Researcher: The target is RNA polymerase subunit sigma-24 from Actinomycetes, possibly a single domain of it.

Target sequence: MAREDFAEVLARAQAGDEAAFSRLWIDLNPRLVRYLRMEPGRQAEDLAAETWVSVVKGLKRFRGDETAWHAWVFTTARRRALDDARRRARRPQTSGPDALDHLAARPDPRPSDGTDGAAEALRLLSTLPPLQAEVLALRVLAELPVDTVAAMLGRSPGAVRVAAHRGLRTLAARLSREGVTH

Starting minibinder: MSEERKLEIIAEFGLKIFMDDLENGVIKDDGSISDEKRIRLLEDLFKSGDLEKFFEFLNEYLDELDEEERRRRR

This is the structural model for those sequences.
Amino acid sequence: MAREDFAEVLARAQAGDEAAFSRLWIDLNPRLVRYLRMEPGRQAEDLAAETWVSVVKGLKRFRGDETAWHAWVFTTARRRALDDARRRARRPQTSGPDALDHLAARPDPRPSDGTDGAAEALRLLSTLPPLQAEVLALRVLAELPVDTVAAMLGRSPGAVRVAAHRGLRTLAARLSREGVTH
Amino acid sequence: MSEERKLEIIAEFGLKIFMDDLENGVIKDDGSISDEKRIRLLEDLFKSGDLEKFFEFLNEYLDELDEEERRRRR
């Protein structure tokens, strides 16, 4: 799909063309849902839908290329997920088991609809320190380039690369240890 | 899930990150990441299924990147 095709699709979507918006949605929503499964306590599809509602409200004002478009959508998703987590922390439900699930740190990853690699990726990433896990999720699950991730997280591109490298090394070392009998 | 499958997923992570950096021109020679030949070798090892050699070379590459980063901070 050519790069000029993105600019034409965006312009039509901004003008209200529902088919053009659907093409933008189809391109990103699977990656968006995969990324949002990192957030405990919510169905990723619900957070994605809320993200798209926010994106639609600002669509006419958006300016930028395809890279900026991806960054904007994922920045919106990340902010909504953070706000939702803060809201839950302030107003926990008094139903015991559900509240304990949210306080028990990480829920176990669940199988997704037919992408075994994505579910396993989420499980592996959940074992890393938060910055490393988030960088790898954005680079691998959201498929964003390093400069985009750096801008999103307020870090240098070098810091993003180091976090990704350290995360990869940690995962590789842990699996080598598990594969070697004592 | 088998340990071999977990290793394959991590290899795919590494390959995806470094191939993205090559395609987007992010791997520039500021003295930290410059070995396009090593990334192409990692790709060949992944495609051939030789994951033991893949991780051997990946870890050497990551060690060199960490060493260069430490030198630059000093």

Modeller: All structures and binding effects here are computed, not measured.

Researcher: Binder phenylalanine 55 to tryptophan: good idea or bad idea for binding?

Modeller: Bad idea; predicted binding drops, so the starting design remains the reference. Phe55, in the binder's third helix, rests against target Ala172. Tryptophan keeps that contact and reaches target Leu168, but the first helix shifts: binder Ile10 takes over target Leu124 from Ile9, while binder Phe13 and Lys16 lose target Leu171 and Val140, respectively. The larger ring may disturb the neighbouring packing.

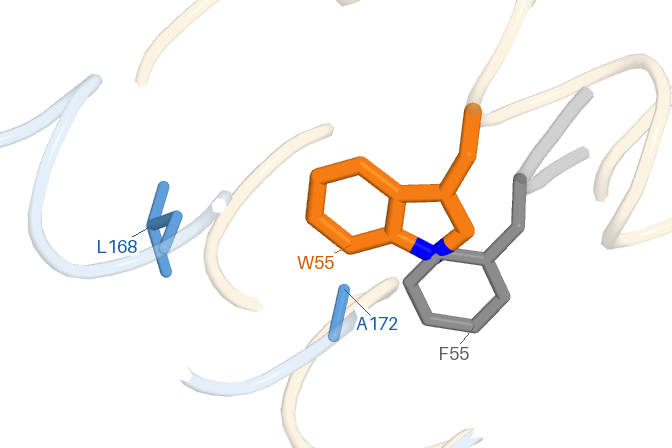
Phenylalanine 55 to tryptophan beside target Leu168 and Ala172, with the old side chain gray, the new one orange and target residues blue. Only one of the repeated predictions is pictured each time, with dashes for its possible hydrogen bonds; only those that persist from model to model count as bonds in the text.

Researcher: Label the aspartate 21 to serine mutant as gain, loss or neutral.

Modeller: A large predicted loss. Asp21, in the binder's first helix, forms a salt bridge with target Arg139. Serine is shorter and uncharged, and the mutant has no reliable docked position. Losing the charge pair is the likely cause.

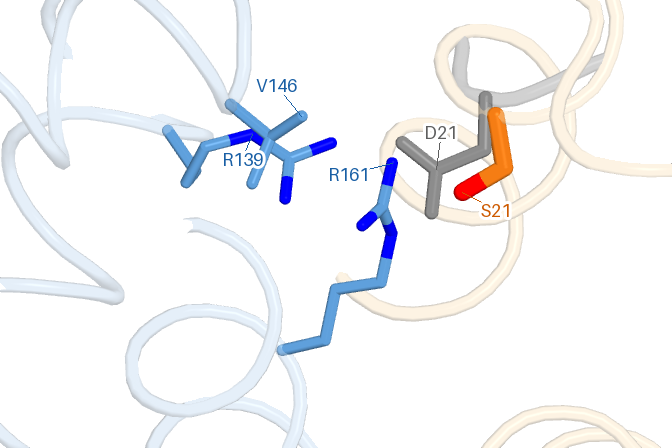
Aspartate 21 to serine, with target Arg139, Val146 and Arg161.

Researcher: Is the aspartate 21 to methionine mutant a poorer binder than the reference?

Modeller: Yes, predicted to be far poorer, and again its placement is uncertain. Methionine offers length and a hydrophobic surface, but no charge for target Arg139. Extra reach apparently cannot stand in for the carboxylate.

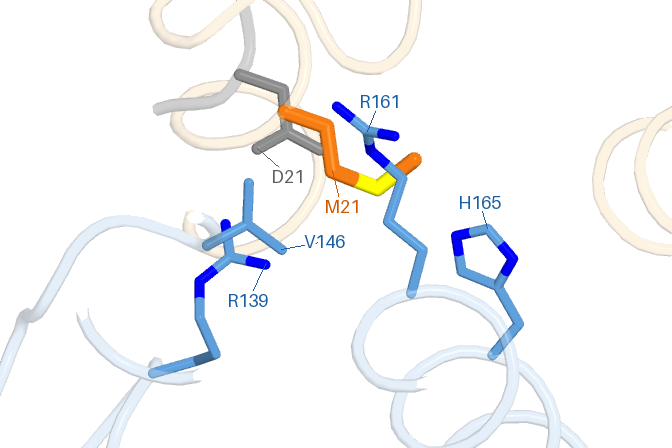
Aspartate 21 to methionine, overlaid on the reference pose, with target Arg139, Val146, Arg161 and His165.

Researcher: Is lysine 16 to threonine a gain or a loss, in your view?

Modeller: A loss, by the prediction. Lys16, in the binder's first helix, lies against target Val140 and forms a salt bridge with target Glu143. Threonine keeps only Val140, and binder Ile17 loses its backbone hydrogen bond to target Arg139. New salt bridges, from binder Arg5 and Lys6 to target Glu120 and Glu178, do not compensate. Lysine's length and charge both seem useful here.

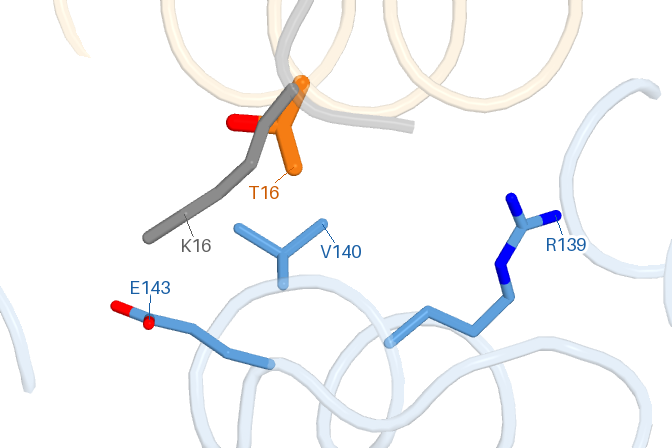
Lysine 16 to threonine, with target Arg139, Val140 and Glu143.

Researcher: Describe how the glycine 14 to alanine mutant binds compared with the reference.

Modeller: It is predicted to bind more tightly, and becomes the reference. Gly14, in the binder's first helix, only grazes target Leu168, whereas alanine's methyl group packs against it. Binder Phe18 loses contact with target His165, but filling this small hydrophobic gap probably matters more. Alanine also favors a helix more than glycine does.

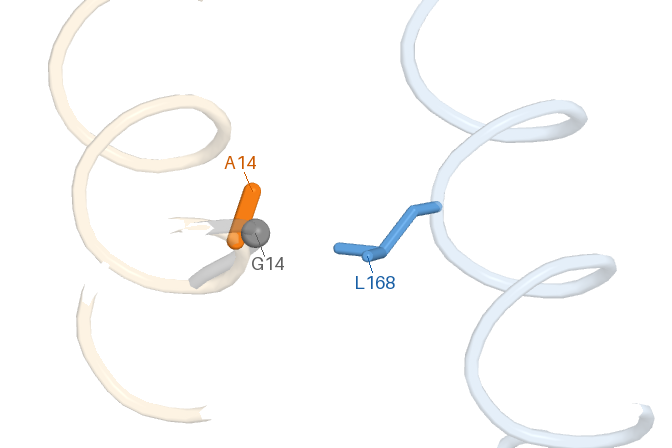
Glycine 14 to alanine, with target Leu168.

Researcher: Leucine 41 to arginine: good idea or bad idea?

Modeller: Neither, really. Predicted binding holds steady, and the replacement is not kept. Position 41 is in the binder's second helix, where neither side chain makes lasting contact with the target, which probably explains why a new charge matters so little.

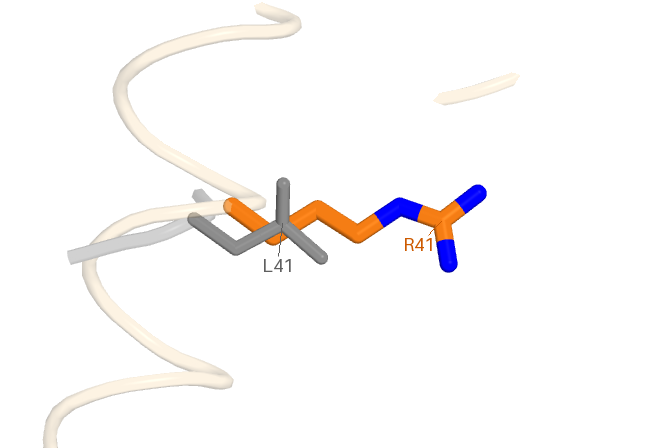
Leucine 41 to arginine, with no target residue near enough to show.

Researcher: How would you label aspartate 21 to alanine: gain, loss or neutral?

Modeller: A large predicted loss. In the current reference, binder Asp21 pairs with both Arg139 and Arg161 of the target. Alanine can pair with neither, and no dependable binding arrangement emerges. Small polar, long hydrophobic and small hydrophobic side chains all fare badly here, which points to the missing negative charge.

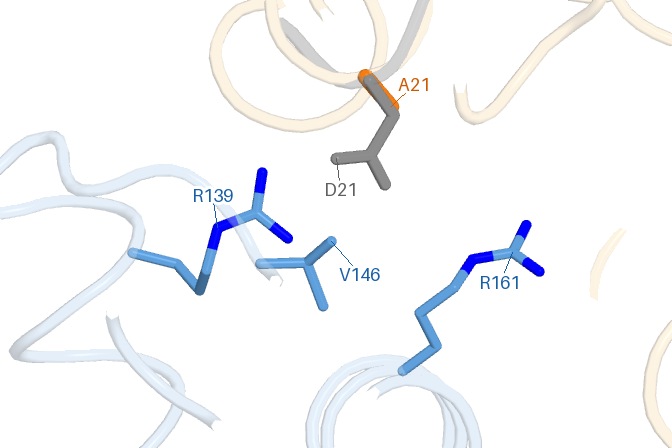
Aspartate 21 to alanine, overlaid on the reference pose, with target Arg139, Val146 and Arg161.

Researcher: Does isoleucine 9 to alanine make a poorer binder than the reference?

Modeller: Yes, a poorer one in the prediction. Ile9, early in the binder's first helix, covers target Glu120, Ala121 and Leu124. Alanine loses these and merely brushes target Gly117. Although binder Phe18 regains target His165, a methyl group seems too small to cover this patch.

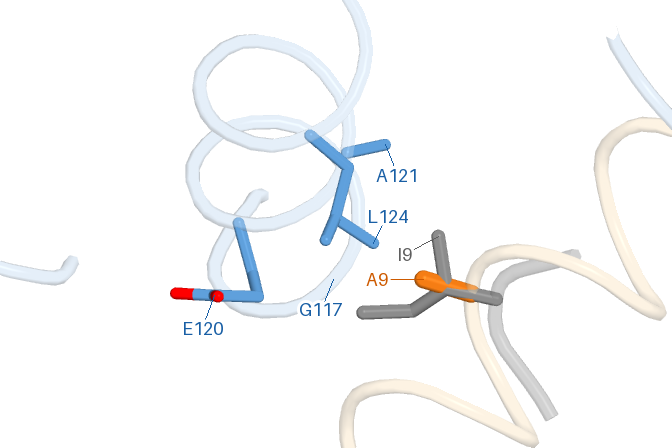
Isoleucine 9 to alanine, with target Gly117, Glu120, Ala121 and Leu124.

Researcher: Would you call leucine 7 to lysine a gain or a loss?

Modeller: A predicted gain, and this mutant becomes the reference, carrying Ala14 with it. Both side chains lie against target Leu175 from the binder's first helix, lysine presumably using its hydrocarbon stem. Elsewhere, binder Met1 picks up target Leu124, and binder Ile17 adds target Leu136 and Ala164. The helix may settle more snugly, but lysine forms no salt bridge, and its own contact does not explain the gain.

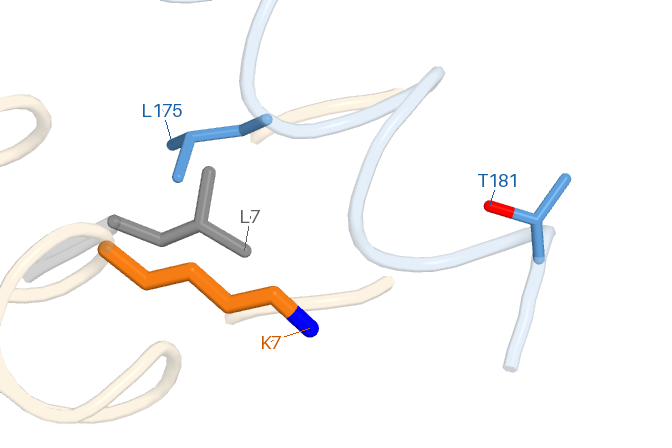
Leucine 7 to lysine, with target Leu175 and Thr181.

Researcher: How does the isoleucine 10 to threonine mutant bind compared with the reference?

Modeller: About as well, by the prediction, so Ile10 stays. Threonine is also branched, and keeps this first-helix position against target Leu171 and Leu175. Binder Ile17 loses its hydrogen bond to target Arg139, while binder Asn59 gains one to target Ser176 and binder Asp21 pairs with target Arg161. These shifts may roughly cancel.

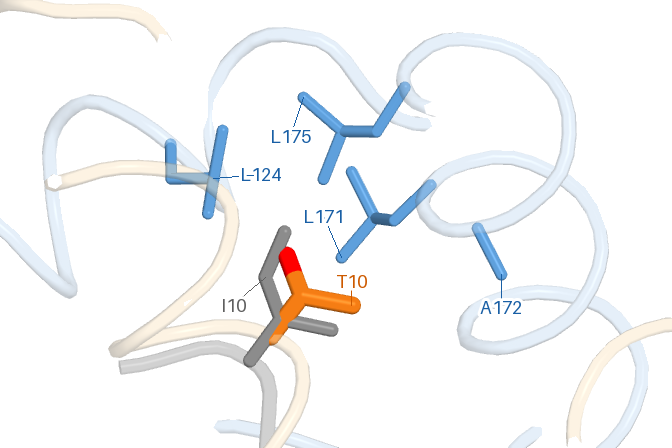
Isoleucine 10 to threonine, with target Leu124, Leu171, Ala172 and Leu175.

Researcher: Phenylalanine 55 to tyrosine: good or bad for binding?

Modeller: Neither; computed binding is about level, and Phe55 stays. In this reference it touches target Ala172 and Leu175, and tyrosine does the same, with minor contact changes elsewhere. Taken with the tryptophan result, this suggests room for an added hydroxyl but less tolerance of a double ring.

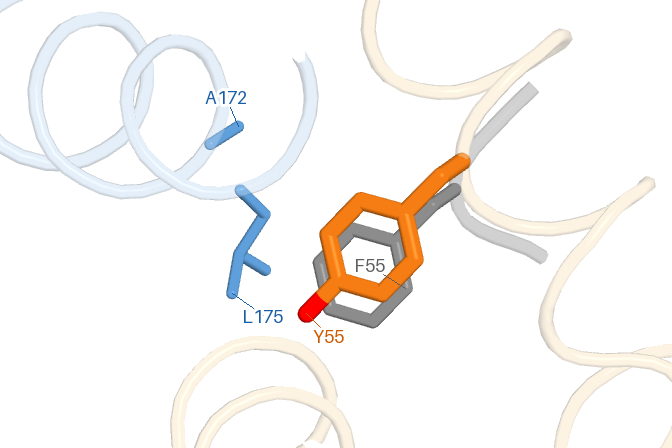
Phenylalanine 55 to tyrosine, with target Ala172 and Leu175.

Researcher: Label phenylalanine 13 to asparagine as gain, loss or neutral.

Modeller: A large predicted loss. From the middle of the binder's first helix, Phe13 sits among target Ala121, Leu125, Val140 and Leu171. With asparagine, the binder cannot be placed on the target with any certainty. A small polar amide probably leaves this hydrophobic pocket underfilled and finds few hydrogen-bond partners there.

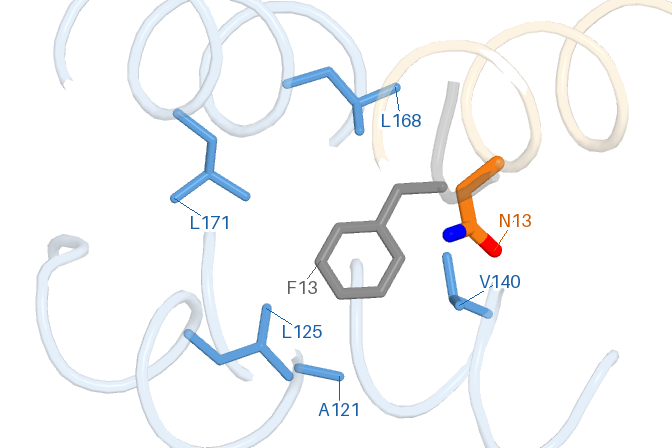
Phenylalanine 13 to asparagine, with target Ala121, Leu125, Val140, Leu168 and Leu171.

Researcher: Is the aspartate 63 to glycine mutant a poorer binder than the reference?

Modeller: No, it is predicted to be equivalent, and the reference stands. Asp63, in the binder's third helix, forms a salt bridge with target Arg169, which glycine hardly reaches. Meanwhile binder Asp21 gains a bridge to target Arg161. That may compensate, or the lost pair may simply contribute little.

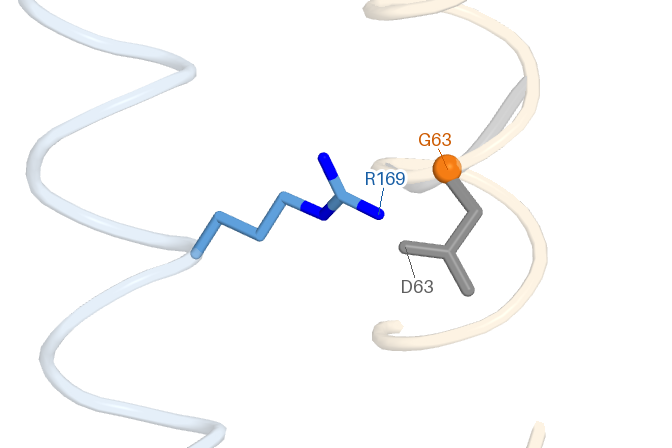
Aspartate 63 to glycine, with target Arg169.

Researcher: Is leucine 58 to glycine a gain or a loss?

Modeller: The prediction is a heavy loss. Neither residue at this third-helix position has a persistent target contact, yet the binder's first helix suffers: Phe13 loses target Leu171, Phe18 loses target Leu168, and Ile17 loses its hydrogen bond to target Arg139. Leu58 probably supports the binder's fold, and glycine would both remove that packing and loosen the helix.

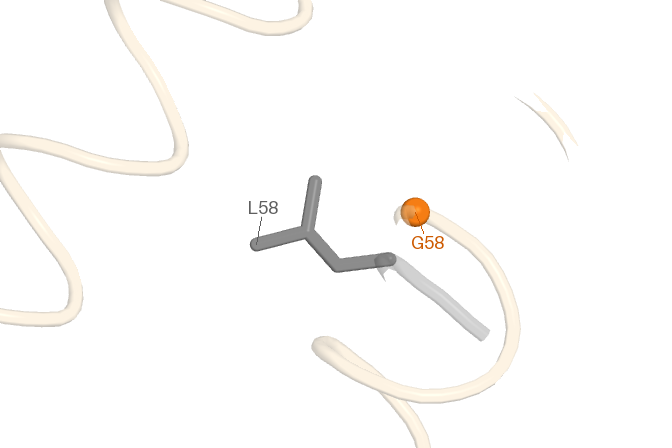
Leucine 58 to glycine, with the reference binder overlaid on the new pose and no target residue near enough to show.

Researcher: Describe the binding of the phenylalanine 18 to threonine mutant relative to the reference.

Modeller: It is expected to bind more weakly. Phe18, in the binder's first helix, lies against target His165 and Leu168, while threonine holds neither. Binder Leu62 also loses Leu168, and binder Ile17 its hydrogen bond to target Arg139. Binder Asp21 gains polar contacts with target Arg161 and His165, but these apparently cannot replace the ring's packing.

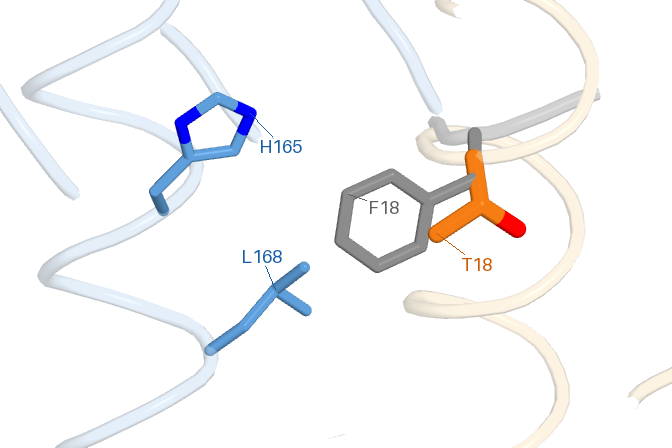
Phenylalanine 18 to threonine, with target His165 and Leu168.

Researcher: Leucine 65 to glutamine: good idea or bad idea?

Modeller: Neither; predicted binding barely moves, and Leu65 stays. Glutamine preserves this third-helix position's packing against target His165 and adds a hydrogen bond to target Arg161. However, binder Ile17 loses target Leu136, Ala164 and Leu168, which may offset the new bond.

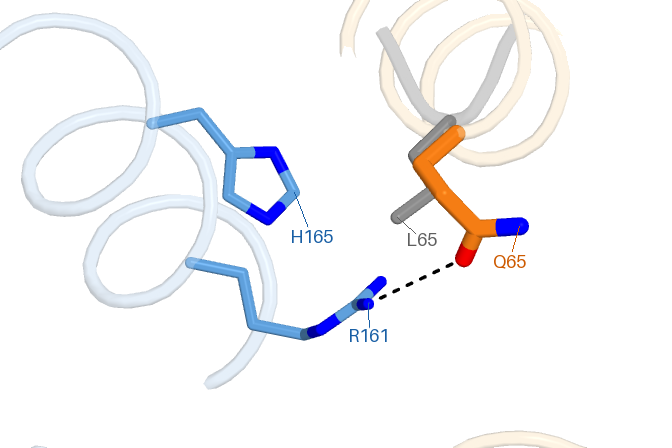
Leucine 65 to glutamine, with the reference binder overlaid on the new pose, beside target Arg161 and His165.

Researcher: Which design is best overall?

Modeller: The one carrying glycine 14 to alanine and leucine 7 to lysine. It is predicted to bind far better than the start, with a confidently modelled interface.

Final sequence: MSEERKKEIIAEFALKIFMDDLENGVIKDDGSISDEKRIRLLEDLFKSGDLEKFFEFLNEYLDELDEEERRRRR

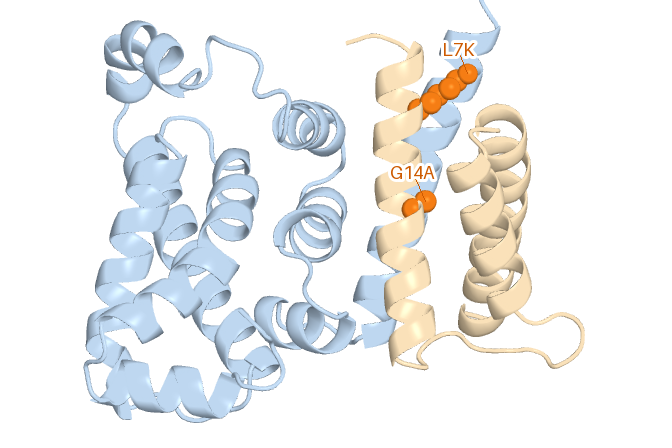
The final complex, with the target pale blue, the binder pale orange and the replaced side chains, Lys7 and Ala14, as orange spheres.

Researcher: What does this target want from a binder?

Modeller: The predictions favor a helix presenting hydrophobic side chains with well-placed charges alongside. On the binder, that means a large hydrophobic group like Phe13 in the pocket around target Leu125, Val140 and Leu171, isoleucine's bulk at 9, and Ala14 and Phe18 against target Leu168. Binder Ile17 also packs broadly, though no replacement tests it. An acid at 21 should face target Arg139, Lys16 should reach target Glu143, and lysine is preferred to leucine at 7.

Binder position 55 suits phenylalanine or tyrosine, while 10, 41, 63 and 65 each tolerate the replacement tried. The predictions argue against removing the charge at 21, shrinking 9, 13, 16 or 18, placing tryptophan at 55, or putting glycine at 58, where leucine seems to support the interface from behind.